# A nanobody against phenolic acid decarboxylase

The binder covers a patch of Streptomyces phenolic acid decarboxylase where a long loop, rich in acidic residues, lies beside strands bearing aromatic side chains.

Target sequence: MAYYRALDEGATLRHHFRHADEEDGLWYFEAVPDRGELVVIKQVELTSAGQLHQYSWEHLEDEHGGLTDQAVDPEKDPLEPIPAGEFHQVWNR

Starting nanobody: AVQLQASGGGFVQPGGSLRLSCAASGFISIIRVRGWFRQAPGKEREFVSAIFVRPDLTYYADSVKGRFTISRDNSKNTVYLQMNSLRAEDTATYYCAANRTNLYDDESKLYWGQGTQVTVSS

Structure prediction before any mutation:
Amino acid sequence: MAYYRALDEGATLRHHFRHADEEDGLWYFEAVPDRGELVVIKQVELTSAGQLHQYSWEHLEDEHGGLTDQAVDPEKDPLEPIPAGEFHQVWNR
Amino acid sequence: AVQLQASGGGFVQPGGSLRLSCAASGFISIIRVRGWFRQAPGKEREFVSAIFVRPDLTYYADSVKGRFTISRDNSKNTVYLQMNSLRAEDTATYYCAANRTNLYDDESKLYWGQGTQVTVSS
């Protein structure tokens, strides 16, 4: 996807978020600003069973899910800001 | 948790139009498909329409093709169902639904909104 790749390659500021779901799964997001919105360019699901599902412009979707197109709203979304290092530990597993 | 709120139902004469809305809130980042089902009294719930996030595809039940249009507004996290040329047989409770993957494999895994009533009557 050319759009998401351009955002990833051009980003100078990246935000990271975590969400714990009700089934003890963990979700991680990397988002970048674009035209007044925070756009998700990387996404991870770590299931309670230890399965890792990762999405980016290199792998947009599969039978387990896909990269969201919903902009992050830090005020309304149940997402906790996290340090970049916490995201990268999960992403690089 | 994902919460869906359907609205826009009402009473309309045959041939009329209504627009349903389904607003999503909560952990909506995982949702890749949203759509509409309907259930008339004494009948099983049936699929009406779906819209996928990626690829951006739409689907319709044969009974509504050409009359209903599904669309979305991501800035409001809302999906719409524009219903034109309404008929008495479109009378039903309409439910919006959402999922991570699809709407057809297992209805028990879908997120469901509360129903909104559509009544088409003279």

All structures and effects on binding here are computed estimates, not measurements. Numbering runs sequentially along each chain, not by an antibody scheme, and residues are the binder's unless labelled as the target's. Each design modifies the current lead, initially the starting nanobody.

## CDR1 and its neighbours

Problem: Does the F27Y, R32Y variant bind more tightly than the current lead?

Solution: No, it is predicted to bind less tightly. In the lead, F27 rests against target H19, W27, F29, P78 and L79, while R32 lies along target E61, G65 and G66. The variant cannot be placed reliably, so neither tyrosine can be singled out.

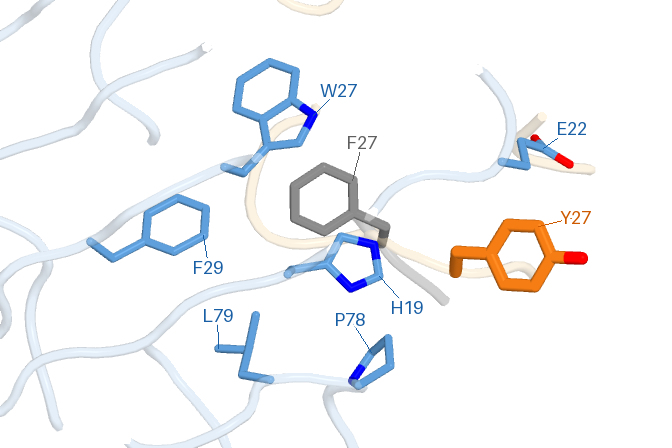
F27Y, with the old side chain gray, the new one orange, and target residues including H19, W27, F29 and P78 blue. Each close-up shows one of several predicted models, with close polar atoms joined by dashes; the discussion ignores those that don't recur across predictions.

Problem: What do R32H and T101K do to binding?

Solution: They weaken predicted binding. Histidine shortens the side chain beside target E61, and lysine adds length and charge where T101 of CDR3 meets target H64. The new pose is too uncertain to explain the loss.

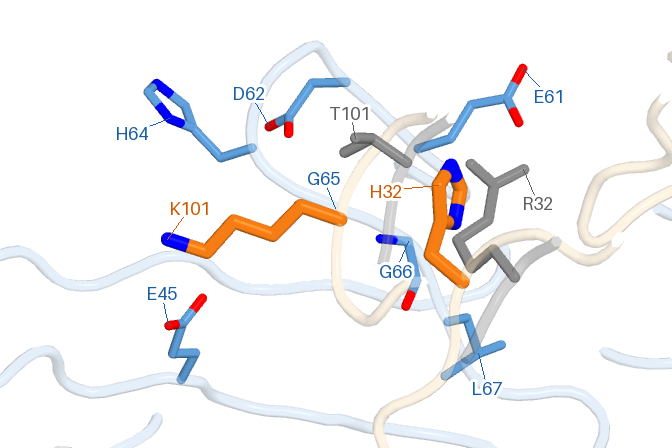
R32H and T101K with target E45, E61, H64 and nearby loop residues.

Problem: Would R34Q help or hurt the interaction?

Solution: It is predicted to help, and this design becomes the current lead. R34 only grazes target Q70, and Q34 makes no lasting contact. Elsewhere, framework K76 gains a salt bridge to target D69 and a backbone hydrogen bond to target Q70, while R32 and R54 lose some packing. The benefit seems indirect.

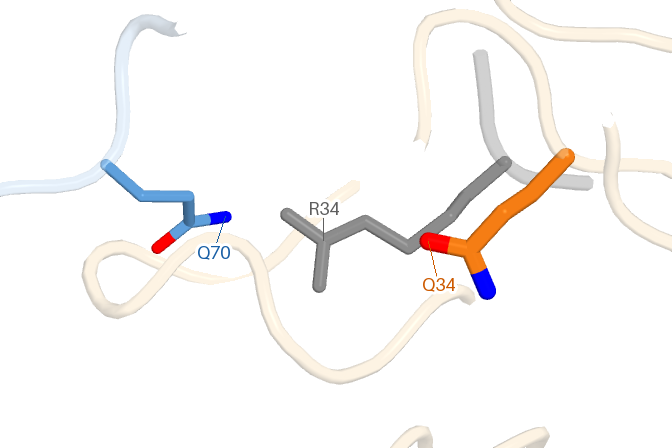
R34Q beside target Q70.

Problem: If the binder carried G26V and Y111H, would binding get stronger?

Solution: No, it is expected to weaken sharply. In the lead, G26 brushes target P78 and Y111 hydrogen-bonds to target D24. Valine may strain a backbone shape that glycine allows, or histidine may miss that bond, but no dependable pose supports either idea.

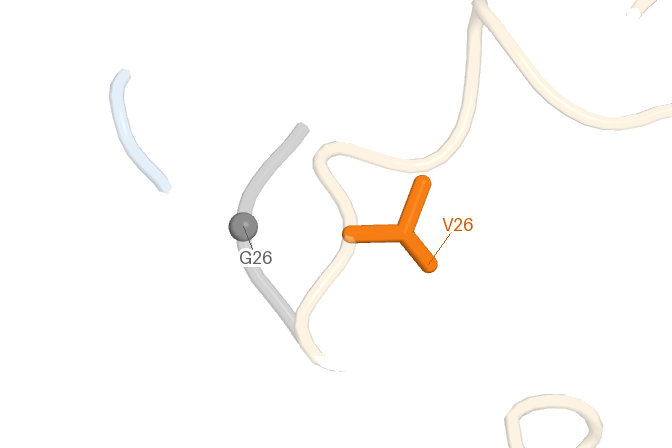
G26V, with the variant laid onto the earlier pose and no target residue near enough to draw.

Problem: What happens to binding in the I28T, S29L variant?

Solution: Predicted binding rises greatly, and both substitutions carry forward. Where I28 simply leans on target Q70, T28 hydrogen-bonds to it through side chain and backbone. L29 keeps serine's contacts with target F29 and T68, including the backbone bond to the latter, and also reaches target Q70, D77 and L79. Leucine plausibly fills a partly hydrophobic hollow, though threonine may share the credit.

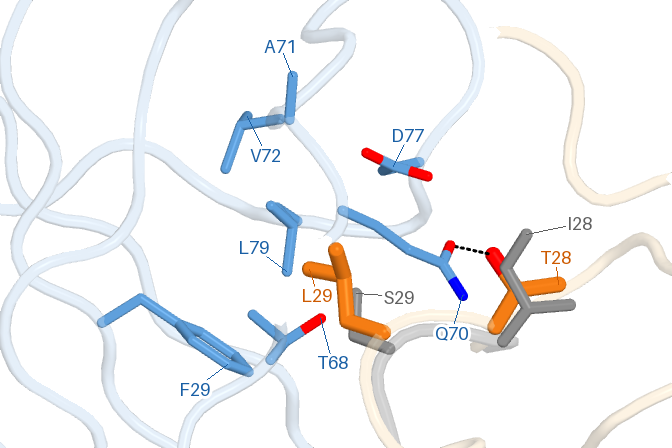
I28T and S29L with target F29, T68, Q70, D77 and L79.

Problem: Does the I30A, V53L variant bind more tightly than the current lead?

Solution: No, modelled binding is weaker. A30 still touches target W27, but offers the ring less nonpolar surface. In CDR2, V53 sits against target D69, whereas the larger leucine hardly meets it. R54 also loses its hydrogen bond to the target T68 backbone. Either substitution could be responsible.

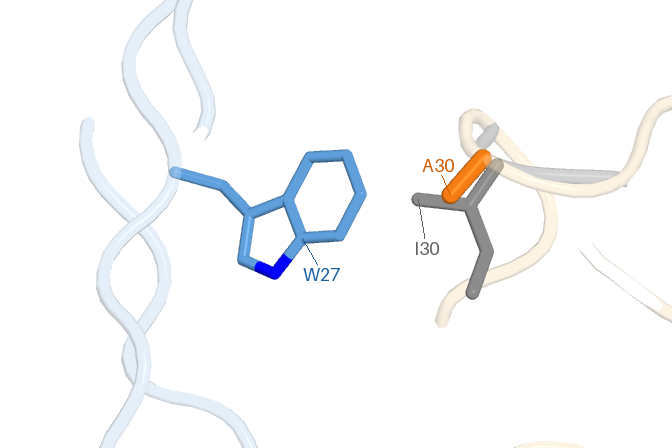
I30A beside target W27.

Problem: What do L29M and R54Y do to binding?

Solution: They are predicted to weaken it. M29 retains leucine's contacts except target Q70. Y54 preserves the contacts with target Y4 and D69 but loses arginine's hydrogen bonds to the backbone of target L67 and T68. Arginine's branched tip suits backbone carbonyls, so losing it may account for part of the drop.

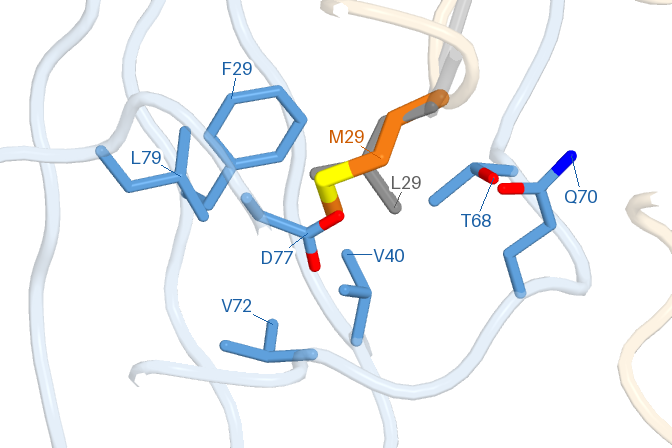
L29M among target F29, T68, Q70, D77 and L79.

Problem: Would L29I help or hurt the interaction?

Solution: It hurts, according to the prediction. Isoleucine keeps target F29 and T68 but no longer reaches target Q70, D77 or L79. The two side chains are equal in size and similarly hydrophobic, so shape probably matters: isoleucine branches closer to the backbone.

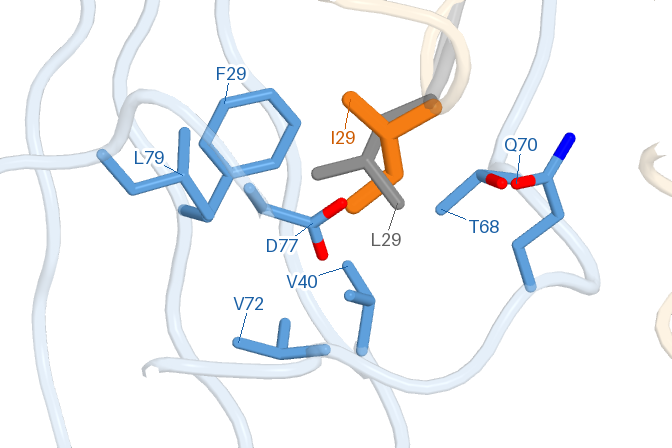
L29I among target F29, T68, Q70, D77 and L79.

Problem: If the binder carried P55E and R100K, would binding get stronger?

Solution: No, computed binding stays about the same, and the lead is unchanged. Position 55 has no persistent contact either way. K100 keeps the packing against target W27 and the salt bridge to target E45, but drops the bond to the target H64 backbone. R54 also loses contacts with target Y4 and T68. Positive charge may be the main requirement at position 100.

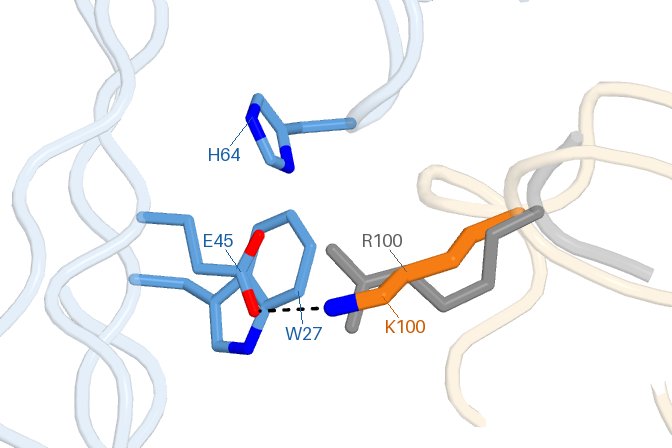
R100K with target W27, E45 and H64.

Problem: What happens to binding in the F27M, L29K variant?

Solution: It is predicted to go down. M27 gives up target D24 and W27 while gaining target L79. K29 loses target L79, but forms a salt bridge with target D77 and a hydrogen bond to the target A71 backbone. These polar bonds may not repay the cost of removing an aromatic ring or partly burying a charge.

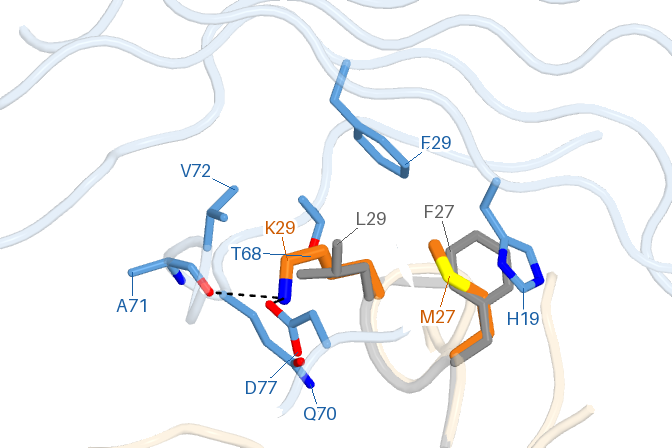
F27M and L29K with target H19, F29, A71 and D77.

## Around target D69 and the adjoining loop

Problem: Does the R54I variant bind more tightly than the current lead?

Solution: No, it is expected to bind less tightly. Isoleucine lies against target Y4, L60 and D69, but its side chain cannot replace arginine's hydrogen bonds to target Y4 and the backbone of target L67 and T68. Packing alone appears to be a poor substitute here.

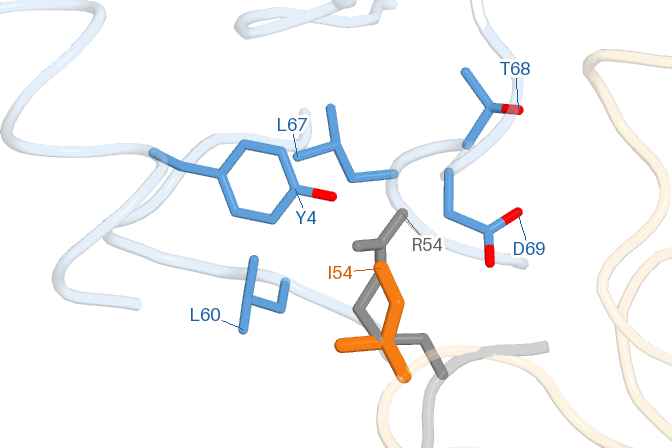
R54I with target Y4, L60, L67, T68 and D69.

Problem: What does V53G do to binding?

Solution: It strengthens predicted binding and joins the current lead. Valine's packing against target D69 gives way to a hydrogen bond from the glycine backbone, and the binder shifts. L29 now reaches target V72, and I31 gains a backbone bond to target T68, although the T28 backbone lets go of target Q70. Removing the side chain probably lets the target loop settle closer.

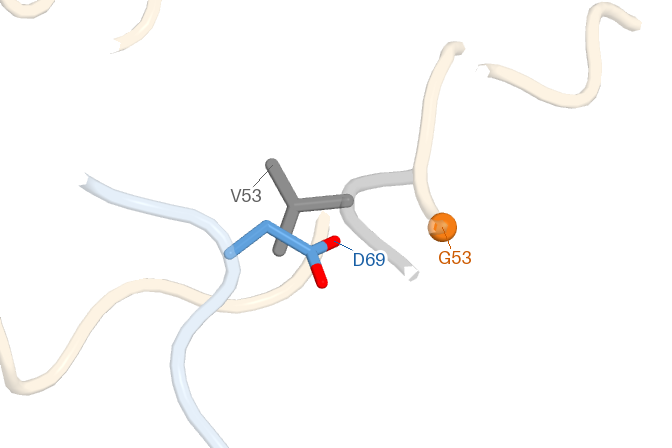
V53G beside target D69, with the old binder laid onto the new pose.

Problem: Would R32A and R100K help or hurt the interaction?

Solution: Neither, really: predicted binding holds steady and the lead stands. A32 retains contact with target G66 but loses salt bridges to target E61 and D69 and a bond to the target L67 backbone. K100 keeps its bonds to target E45 and G66 while losing target W27 and H64. The contacts do not explain why these losses cost so little.

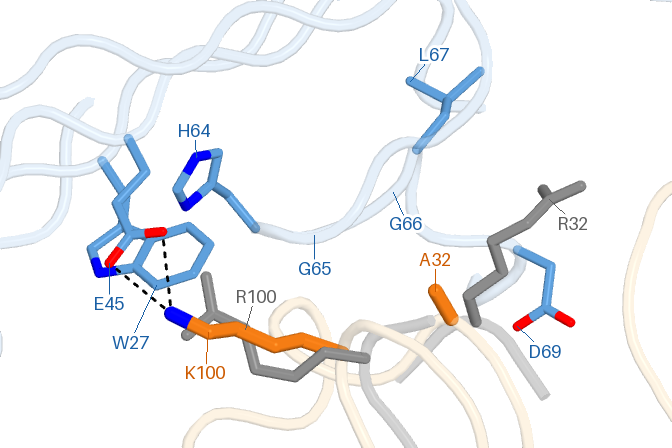
R32A and R100K with target W27, E45, H64, G66, L67 and D69.

Problem: If the binder carried I31S and G53R, would binding get stronger?

Solution: No, it is predicted to become far weaker. S31 loses isoleucine's packing against target Q70, and its backbone bond moves from target T68 to target Q70. R53 forms a salt bridge with target D69 in place of glycine's backbone bond, and the pose shifts. Bulk at position 53 may outweigh the attractive charge, though I31S could also contribute.

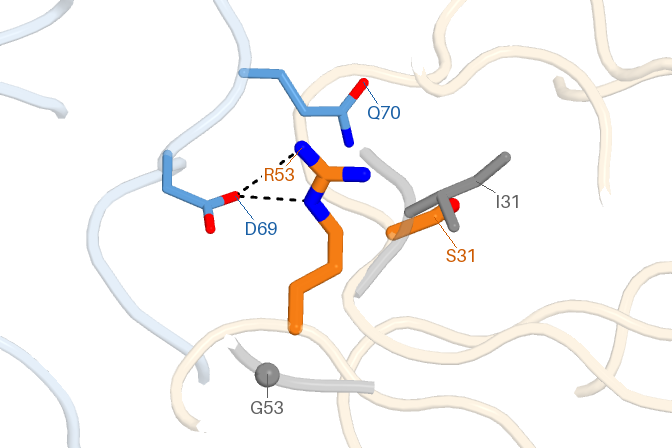
I31S and G53R with target D69 and Q70, the old binder laid onto the new pose.

Problem: What happens to binding in the V33G, Q34M variant?

Solution: Modelled binding goes up, making this design the current lead. V33 has no stable contact, whereas the G33 backbone hydrogen-bonds to target D69. Q34 bonds to target Q70 in the preceding lead, but M34 has no regular partner. Glycine may again make room for the aspartate, although methionine's effect is not isolated.

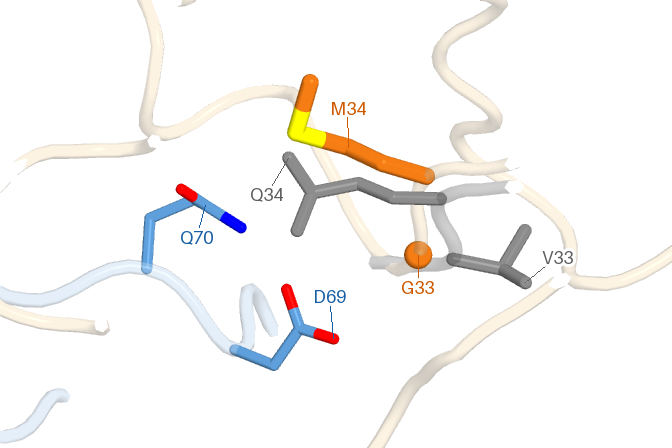
V33G and Q34M with target D69 and Q70.

Problem: Does the G53S, R100K variant bind more tightly than the current lead?

Solution: No, it is predicted to bind far less tightly. S53 keeps the backbone bond to target D69 and adds packing there, while framework R72 loses its packing against that aspartate and S75 its bond to target E37. K100 retains the salt bridge to target E45 but loses the bond to target H64. Since R100K appears in earlier designs with little net effect, crowding by serine is the likelier cause, though unproven.

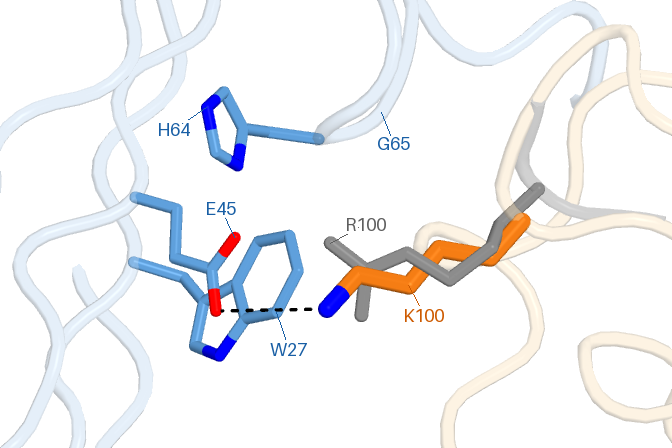
R100K with target W27, E45, H64 and G65.

## The whole interface

The best design carries I28T, S29L, V33G, R34M and V53G relative to the start. It is predicted to bind far better, with a confidently modelled interface.

Its sequence: AVQLQASGGGFVQPGGSLRLSCAASGFTLIIRGMGWFRQAPGKEREFVSAIFGRPDLTYYADSVKGRFTISRDNSKNTVYLQMNSLRAEDTATYYCAANRTNLYDDESKLYWGQGTQVTVSS

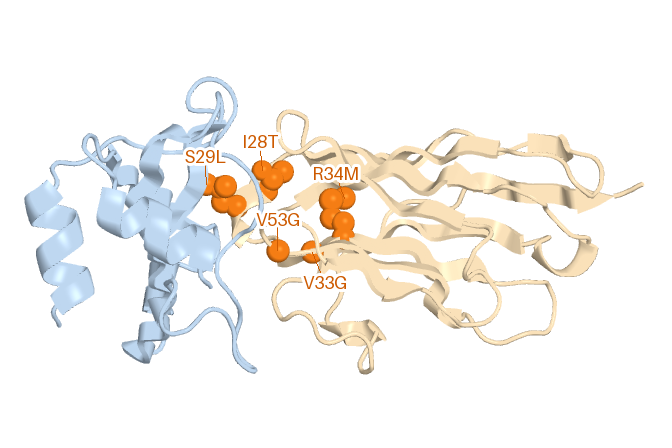
The whole complex, with the target pale blue, the binder pale orange and side chains that differ from the start as orange spheres.

The predictions favor a hydrophobic stretch of CDR1 against the target's aromatic strands: phenylalanine at 27, isoleucine at 30 and, most clearly, leucine at 29, where even isoleucine falls short. Threonine at 28 accompanies leucine in the large predicted gain.

Around target D69, they favor an accessible binder backbone. I31, G33 and G53 all hydrogen-bond to that residue through their main chains, and framework R72 adds a salt bridge. Arginine is preferred at 54, where it bonds to the target loop's backbone and, in the best design, pairs with target E37. A positive side chain at 100 meets target E45, while the salt bridges of R32 seem less essential.

The predictions argue against trading leucine 29 for a differently shaped or charged residue, replacing arginine 54 with a hydrophobic one, or adding a side chain at 53, even one whose charge complements the target.